# Mutating a minibinder against GvpU

The target is the gas vesicle accessory protein GvpU from Rummeliibacillus: MKDVFLTALTKVVNETKGLSLNITLNAHGTTISGSLIGYETYLKELSNSFKKANSDSTIAEVFSDKFTKLADVTATSSLSNKSESKNHDPNFIHLKGVRIVNSNGDFITNTLWRGKIDSIDGFFFGAF

The starting design is a 65-residue minibinder: SIEELKEALRKQVRGMLIATDSPRIKRLLRRFLEDIKKAKSEEEAYRDLAAFVIEYERLIEEEKQ

In silico complex, binder last:
């Protein structure tokens, strides 16, 4: 059973352009801090991350272009091709500016994170 | 269903009201709670949630400054 509130938050950021929210999650005992973003924003950030990680502009441009095009298609159509019900809920949550706390209290830093909503054990607003 | 959504939102807002000491955030939470009570559709409730998130993030950012 997915958390209804967290699902609603995810739906809102997916559907409201540019909206984000600082959040800290616990998933399978791992504490993850970041900015909650929509799927379109996640794809655009992934495209930018690929460009930054690769100096080879030809390969980076091809990959980035494909993710950007996917993000644009997602923005012009719903993630559900057609709403068959009044409830087309997301299954995944996306974060940017991610910090993951290891057992030593040190942070593992990542640009992006994606996880299943029904795998989240708890959350609170705010990022560290 | 709309009733499940509204209950989940109400529950979260009430928890935040207990946890926060900020008068401005408390006022925002109470306003959001009233909006939830008045919502007649899931679409209205989602719009209310979006508005709340926008204003909440604005207030948090102001408190950092």
């Amino acid at each position: 059973m997915k958390d209804v509130f967290l699902t609603a938050l995810t739906k809102v950021v997916n559907e409201t352009k540019g909206l984000s929210l600082n959040i800290t999650l616990n998933a399978h005992g791992t504490t993850i801090s970041g900015s909650l973003i929509g799927y379109e924003t996640y794809l655009k950030e992934l495209s930018n991350s690929f460009k930054k990680a690769n100096s080879d502009s030809t390969i980076a441009e091809v990959f980035s272009d494909k993710f950007t095009k996917l993000a644009d298609v997602t923005a012009t159509s719903s993630l559900s091709n057609k709403s068959e019900s009044k409830n087309h809920d997301p299954n995944f949550i996306h974060l940017k500016g991610v910090r993951i706390v290891n057992s030593n209290g040190d942070f593992i830093t990542n640009t992006l994170w994606r996880g299943k909503i029904d795998s989240i054990d708890g959350f609170f607003f705010g990022a560290f | 269903s709309i009733e499940e959504l509204k209950e989940a939102l109400r529950k979260q807002v009430r928890g935040m009201l207990i946890a926060t000491d900020s008068p401005r955030i408390k006022r925002l939470l109470r306003r959001f709670l009233e909006d939830i009570k008045k919502a007649k559709s899931e679409e209205e409730a989602y719009r209310d949630l979006a508005a709340f998130v926008i204003e909440y993030e604005r207030l948090i950012e102001e408190e950092k400054q």

Every structure and binding outcome here is computed, not measured.

The target site is largely hydrophobic. Its helices supply V4, F5, A8, L9, K11 and V12, its loops T16, L19 and S20, and its strands L21, N22, F123 and F125. The binder meets this surface with helices 1 and 3. Each variant is made from, and compared with, the working design, the best one so far.

## Y46E/F52V/Y56N/E57F

In binder helix 3, Y46 rests on target A8, K11 and V12, F52 grazes target F125, and Y56 covers target L21 and F125. Binder E57 touches target L21 and hydrogen-bonds to the backbone of target N22. Is this variant expected to keep, gain or lose binding?

It is likely to lose a great deal. No reliable bound structure emerges. Removing so much aromatic surface probably hurts, but no single mutation can be blamed.

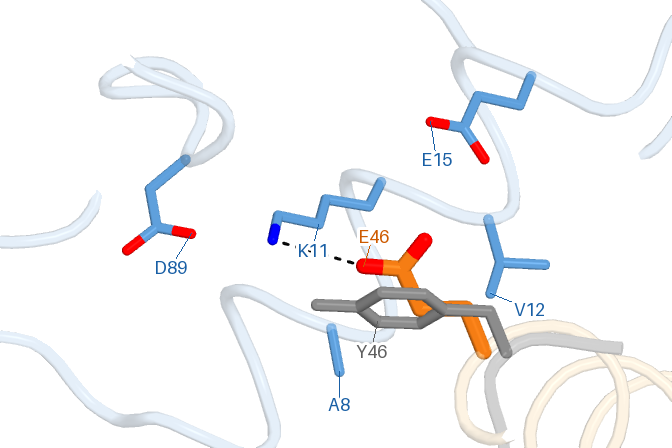
Binder Y46E near target A8, K11, V12, E15 and D89, with the old side chain gray, the new one orange and target residues blue. Here and below, any dashes link polar atoms that lie close in one sampled model; the text follows the consensus of the predictions, so the two can differ.

## E4D/L49T/Y56D/E57K

Binder E4, in helix 1, brushes target V4, while L49, in helix 3, sits against target A8, L9 and V12. Binder Y56 and E57 both meet target L21. Does this variant outperform the working design in predicted binding?

No, it underperforms badly and cannot be placed with confidence. Polar replacements at 49 and 56 plausibly suit a greasy surface poorly, though their effects are not isolated.

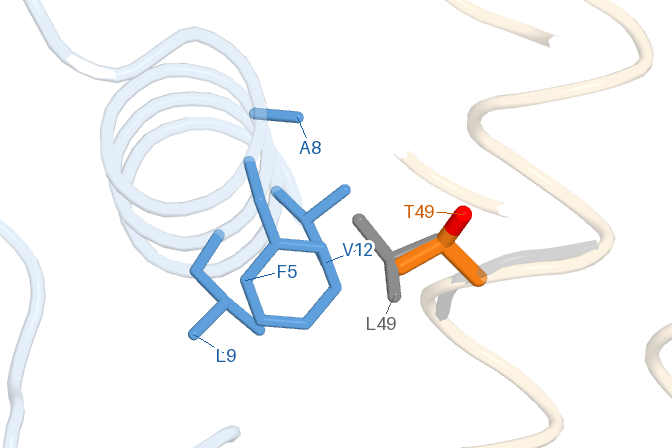
Binder L49T, laid onto the earlier design's pose, with target F5, A8, L9 and V12.

## K11R/M16E/Y46L/E57Q

In binder helix 1, K11 has no lasting target contact and M16 lies on target F125. Binder Y46 covers target A8, K11 and V12, and E57 bonds to target N22. How is predicted binding affected by these mutations?

It isn't, really, so the working design stays. Binder E16 still meets target F125, L46 retains target A8 and V12, and A50 picks up target V12. Binder Q57 touches target S20 and L21 without the hydrogen bond. Gains and losses may be cancelling.

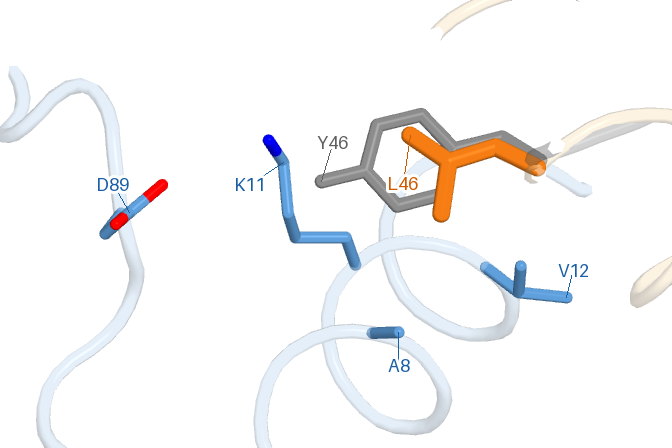
Binder Y46L with target A8, K11, V12 and D89.

## A8M/M16F/Y46W/K64T

Binder A8, in helix 1, touches target V4, M16 meets target F125, and Y46 lies over target A8, K11 and V12. Binder K64, in helix 3, has no steady partner. Will these mutations let the modelled binder engage more strongly?

No, far less strongly, and its placement becomes uncertain. The larger side chains at 8, 16 and 46 may crowd the interface, separately or together.

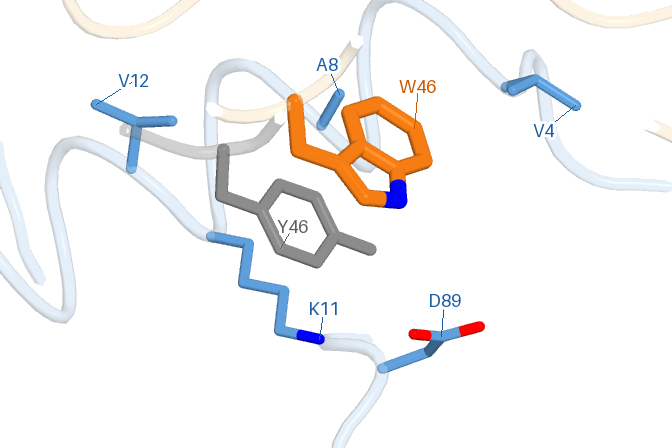
Binder Y46W with target V4, A8, K11, V12 and D89.

## V53Y

Binder V53, in helix 3, nestles against target L19 and L21. Should we expect tyrosine here to keep, gain or lose binding?

A large loss is likely. With no dependable complex to inspect, the natural inference is that a bulky ring and its hydroxyl do not fit where compact valine meets the leucines.

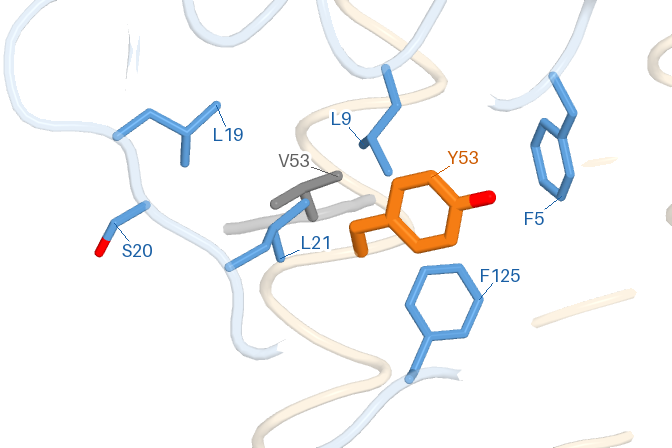
Binder V53Y with target F5, L9, L19, S20, L21 and F125.

## L49Y

Binder L49 presses on target A8, L9 and V12, near the middle of the interface. Is the L49Y variant predicted to outperform the working design?

No, it falls far short, with no convincing bound arrangement. Leucine probably fills this space already, so a longer, rigid side chain would push the helices apart.

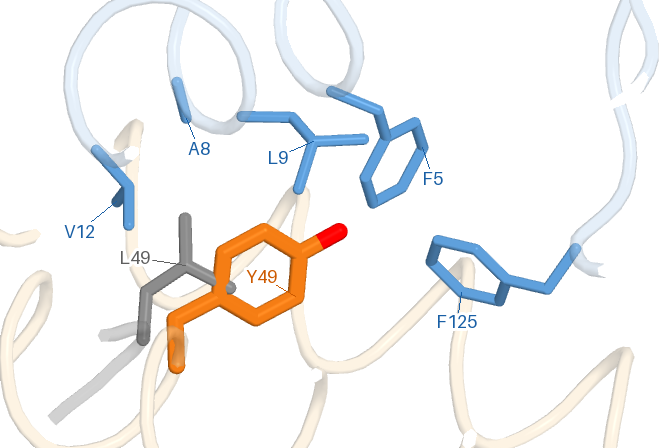
Binder L49Y with target F5, A8, L9, V12 and F125.

## Y56L

The ring of binder Y56 spans target strand residues L21 and F125. How is computed binding affected by Y56L?

Negatively, by a wide margin. Binder L56 keeps target F125 but misses L21, and binder L49 loses target L9. Leucine is hydrophobic too, so the ring's breadth may be what helps seat helix 3.

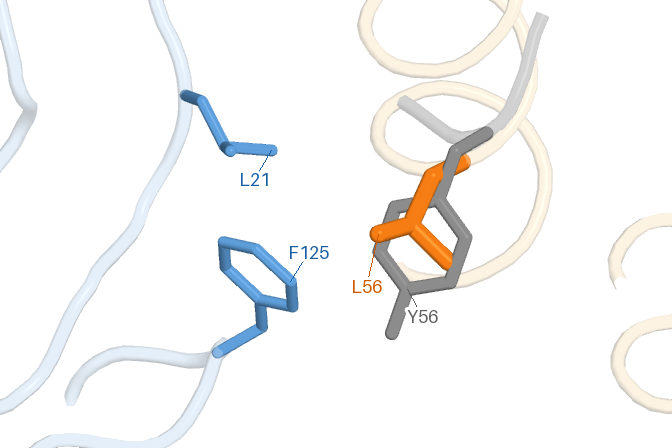
Binder Y56L with target L21 and F125.

## I54R

Binder I54, in helix 3, leans on target loop residue L19. Will arginine let the binder engage more strongly in the prediction?

Yes, more strongly, and I54R enters the working design. Binder R54 still lies against target L19, and F52 now settles onto target F125. Arginine may suit this edge because its carbon stem can cover a leucine while its charged tip stays in water.

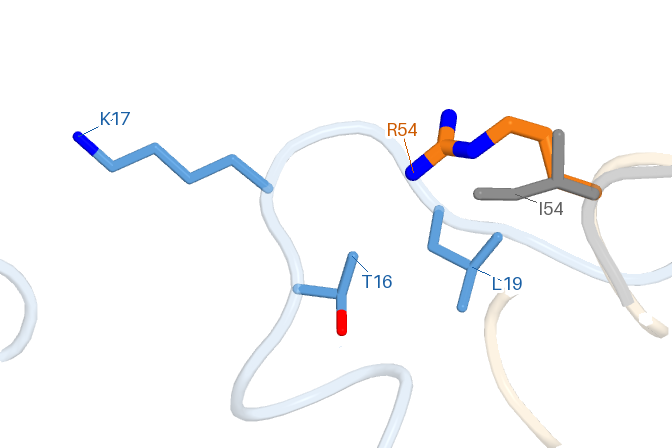
Binder I54R with target T16, K17 and L19.

## Q12W/V53L/Y56V/E57N

Binder Q12, in helix 1, touches target F5 and F123, while binder V53, Y56 and E57 surround target L21. Is binding expected to be kept, gained or lost?

Most likely lost, and heavily. No trustworthy pose remains. Losing the ring at 56 is a plausible contributor, given Y56L, but the other mutations could also do harm.

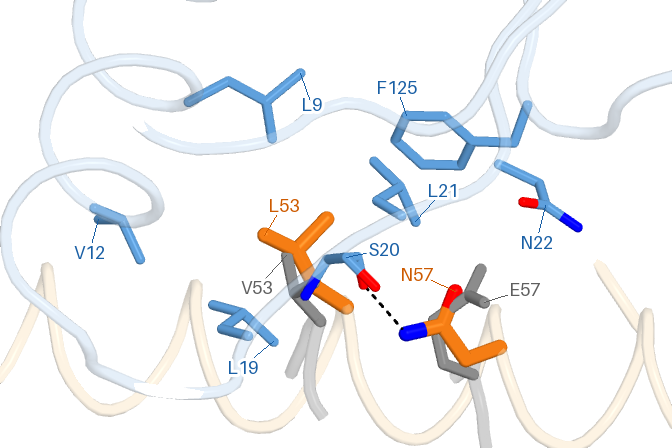
Binder V53L and E57N with target L9, V12, L19, S20, L21, N22 and F125.

## A45L

Binder A45 sits in helix 3 without consistently touching the target. Does A45L beat the working design at predicted binding?

No, they perform alike, and alanine stays. The leucine finds no steady partner either. Binder F52 loses target F125 and binder Y56 loses target L21, which suggests that neither contact is decisive.

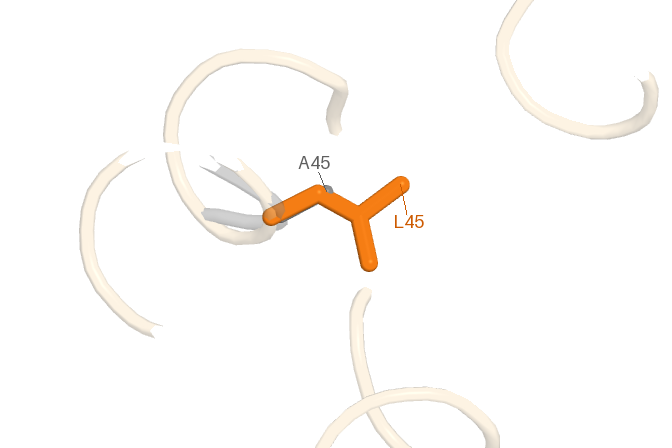
Binder A45L, with no target residue close enough to be drawn.

## E57L

Binder E57 lies against target L21 and hydrogen-bonds to the backbone of target N22. What does E57L do to modelled binding?

It weakens it sharply. Leucine keeps target L21 but cannot make the bond, and binder L49, F52 and R54 lose target L9, F125 and L19, respectively. Glutamine also lacked the bond yet was tolerated alongside other mutations, so the need may be for a polar group near the target backbone.

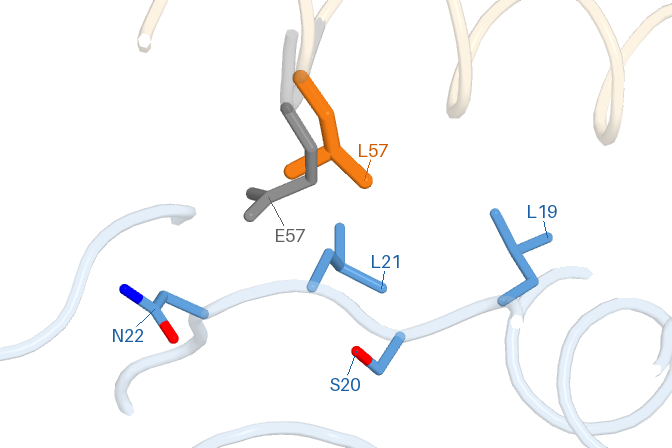
Binder E57L with target L19, S20, L21 and N22.

## R54K

Binder R54 rests on target L19. Is lysine expected to make the binder engage more strongly?

No, about as strongly, so arginine is retained. Binder K54 only skims target L19. This hints that a long, positively charged side chain matters more here than close packing.

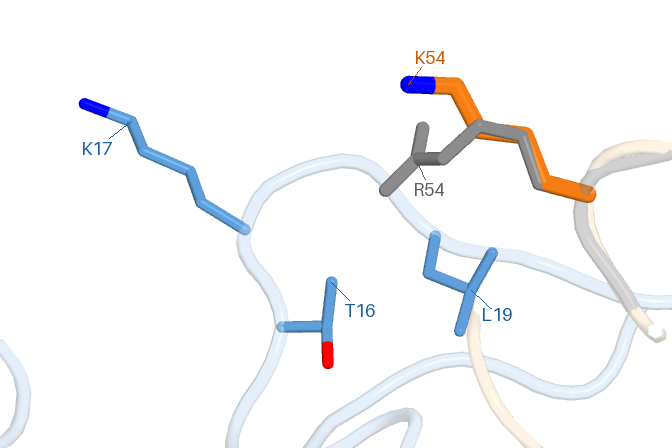
Binder R54K with target T16, K17 and L19.

## Q12L

Binder Q12 reaches both target F5 and F123. Would you expect Q12L to keep, gain or lose binding?

It is predicted to lose a lot. Binder L12 holds target F5 but not F123. Target F5 also trades binder L9 for binder A8, and binder F52 leaves target F125. The shorter, branched leucine may lack the necessary reach, letting helix 1 shift.

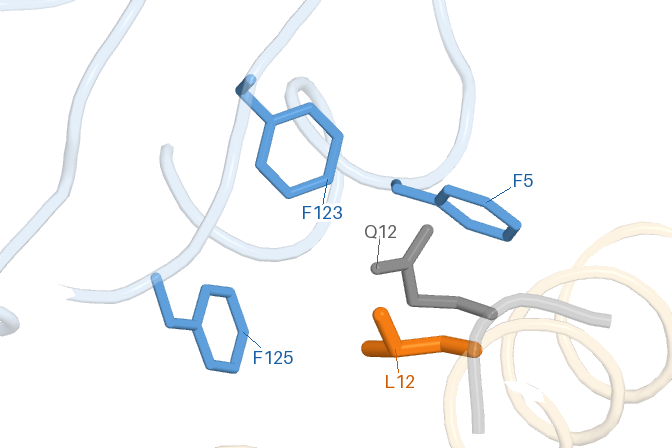
Binder Q12L with target F5, F123 and F125.

## M16E/Y46L/L59I/I60S

Binder M16 touches target F125, and Y46 covers target A8, K11 and V12. Binder L59 and I60, late in helix 3, make no stable target contact. Does this variant outperform the working design in computed binding?

Yes, it does, and all four mutations are carried forward. Binder E16 keeps target F125, L46 sits on target A8 and V12, and E57 adds packing against target N22. Binder I59 and S60 remain off the interface.

The contacts do not clearly explain the gain. M16E and Y46L also appeared in an earlier variant that made no difference, and no mutation can take the credit alone.

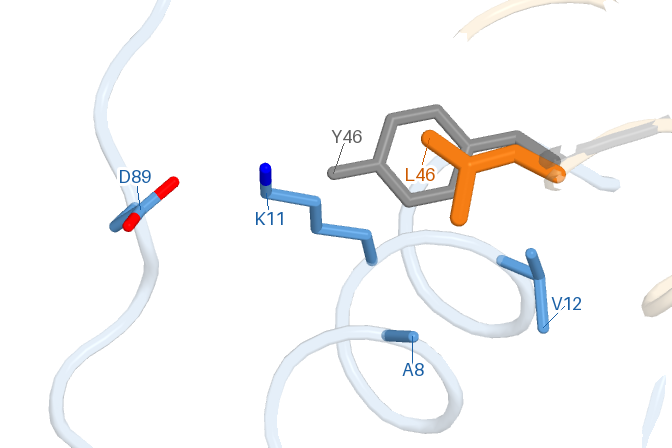
Binder Y46L beside target A8, K11, V12 and D89.

## I2L

Binder I2, at the start of helix 1, has no regular contact with the target. How is predicted binding affected by I2L?

Hardly at all, and the working design is unchanged. Leucine makes no steady contact either, so this swap between similar side chains probably goes unfelt at the interface.

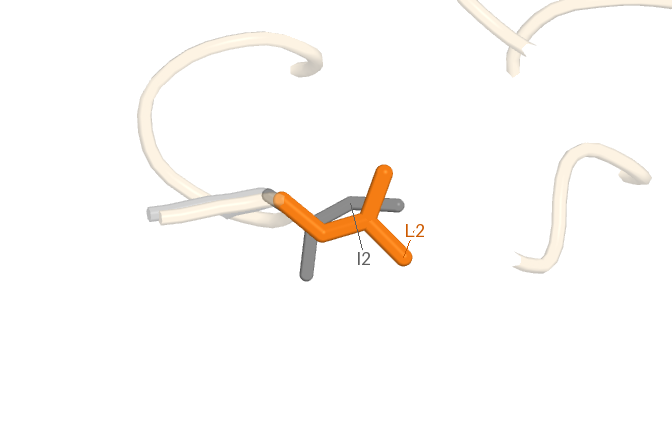
Binder I2L, with no target residue near enough to show.

## L46V

Binder L46 lies on target A8 and V12. Will valine give stronger engagement in the model?

No, much weaker. Binder V46 merely brushes target V12 and E15, and binder E57 loses its packing on target N22. Valine seems too short to cover the patch that tyrosine and leucine both reach, and it is also less favorable in a helix.

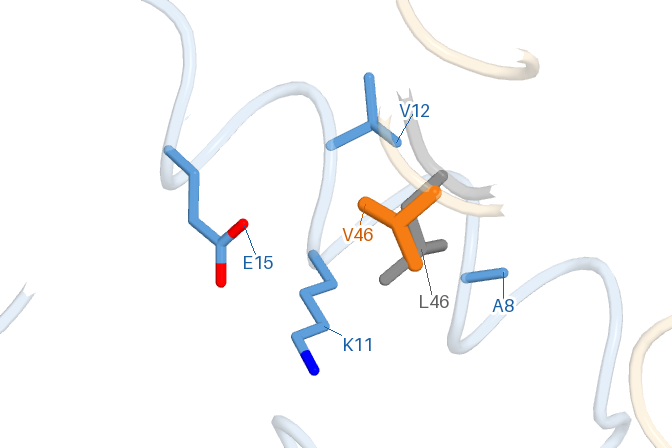
Binder L46V with target A8, K11, V12 and E15.

## Q12R

Binder Q12 lies against the rings of target F5 and F123. Is Q12R expected to keep, gain or lose binding?

It is likely to keep it, and glutamine stays. Binder R12 touches both rings and hydrogen-bonds to the backbone of target F123, while binder L49 gains target F5. Arginine apparently has the reach, but the cost of partly burying a charge may offset its new bond.

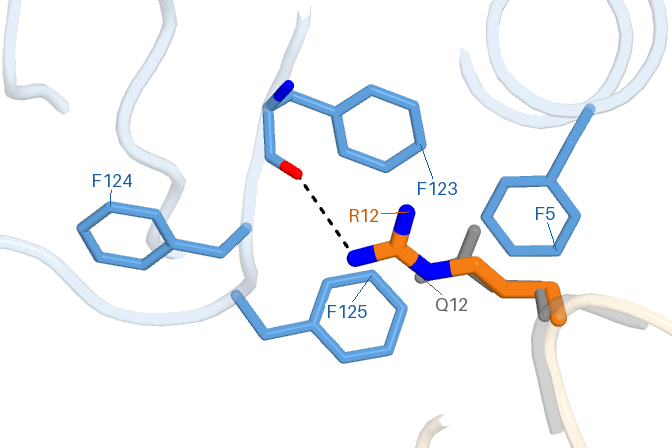
Binder Q12R with target F5, F123, F124 and F125.

## M16E/Y46L/I54R/L59I/I60S

The best design overall carries these mutations. It has a confidently modelled interface and is predicted to bind better than the starting design.

Its sequence is: SIEELKEALRKQVRGELIATDSPRIKRLLRRFLEDIKKAKSEEEALRDLAAFVREYERISEEEKQ

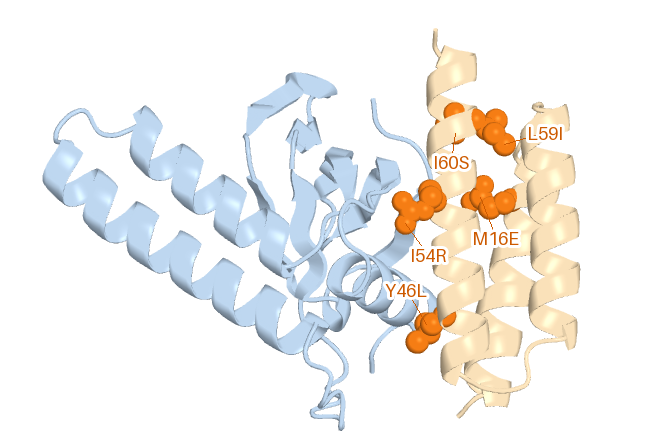
The whole final complex, with the target pale blue, the binder pale orange and side chains that differ from the start as orange spheres.

## What GvpU wants from a binder

The predictions favor a closely fitted hydrophobic stripe on binder helix 3. Leucines at 46 and 49 cover the target helix around A8 and V12, valine at 53 meets target L19 and L21, and tyrosine at 56 spans target L21 and F125. Binder A50 and F52 add packing alongside. On helix 1, binder A8 and L9 meet target V4 and F5.

Around that core, they favor long polar side chains: glutamine or arginine at 12 to reach target F5 and F123, arginine or lysine at 54 beside target L19, and glutamate at 57 by the backbone of target N22. Either methionine or glutamate at 16 can rest on target F125.

They argue against tyrosine at binder positions 49 and 53, valine at 46, and leucine at 12, 56 or 57. Even on this hydrophobic site, predicted binding seems to depend more on each side chain's size and reach than on making the binder greasier.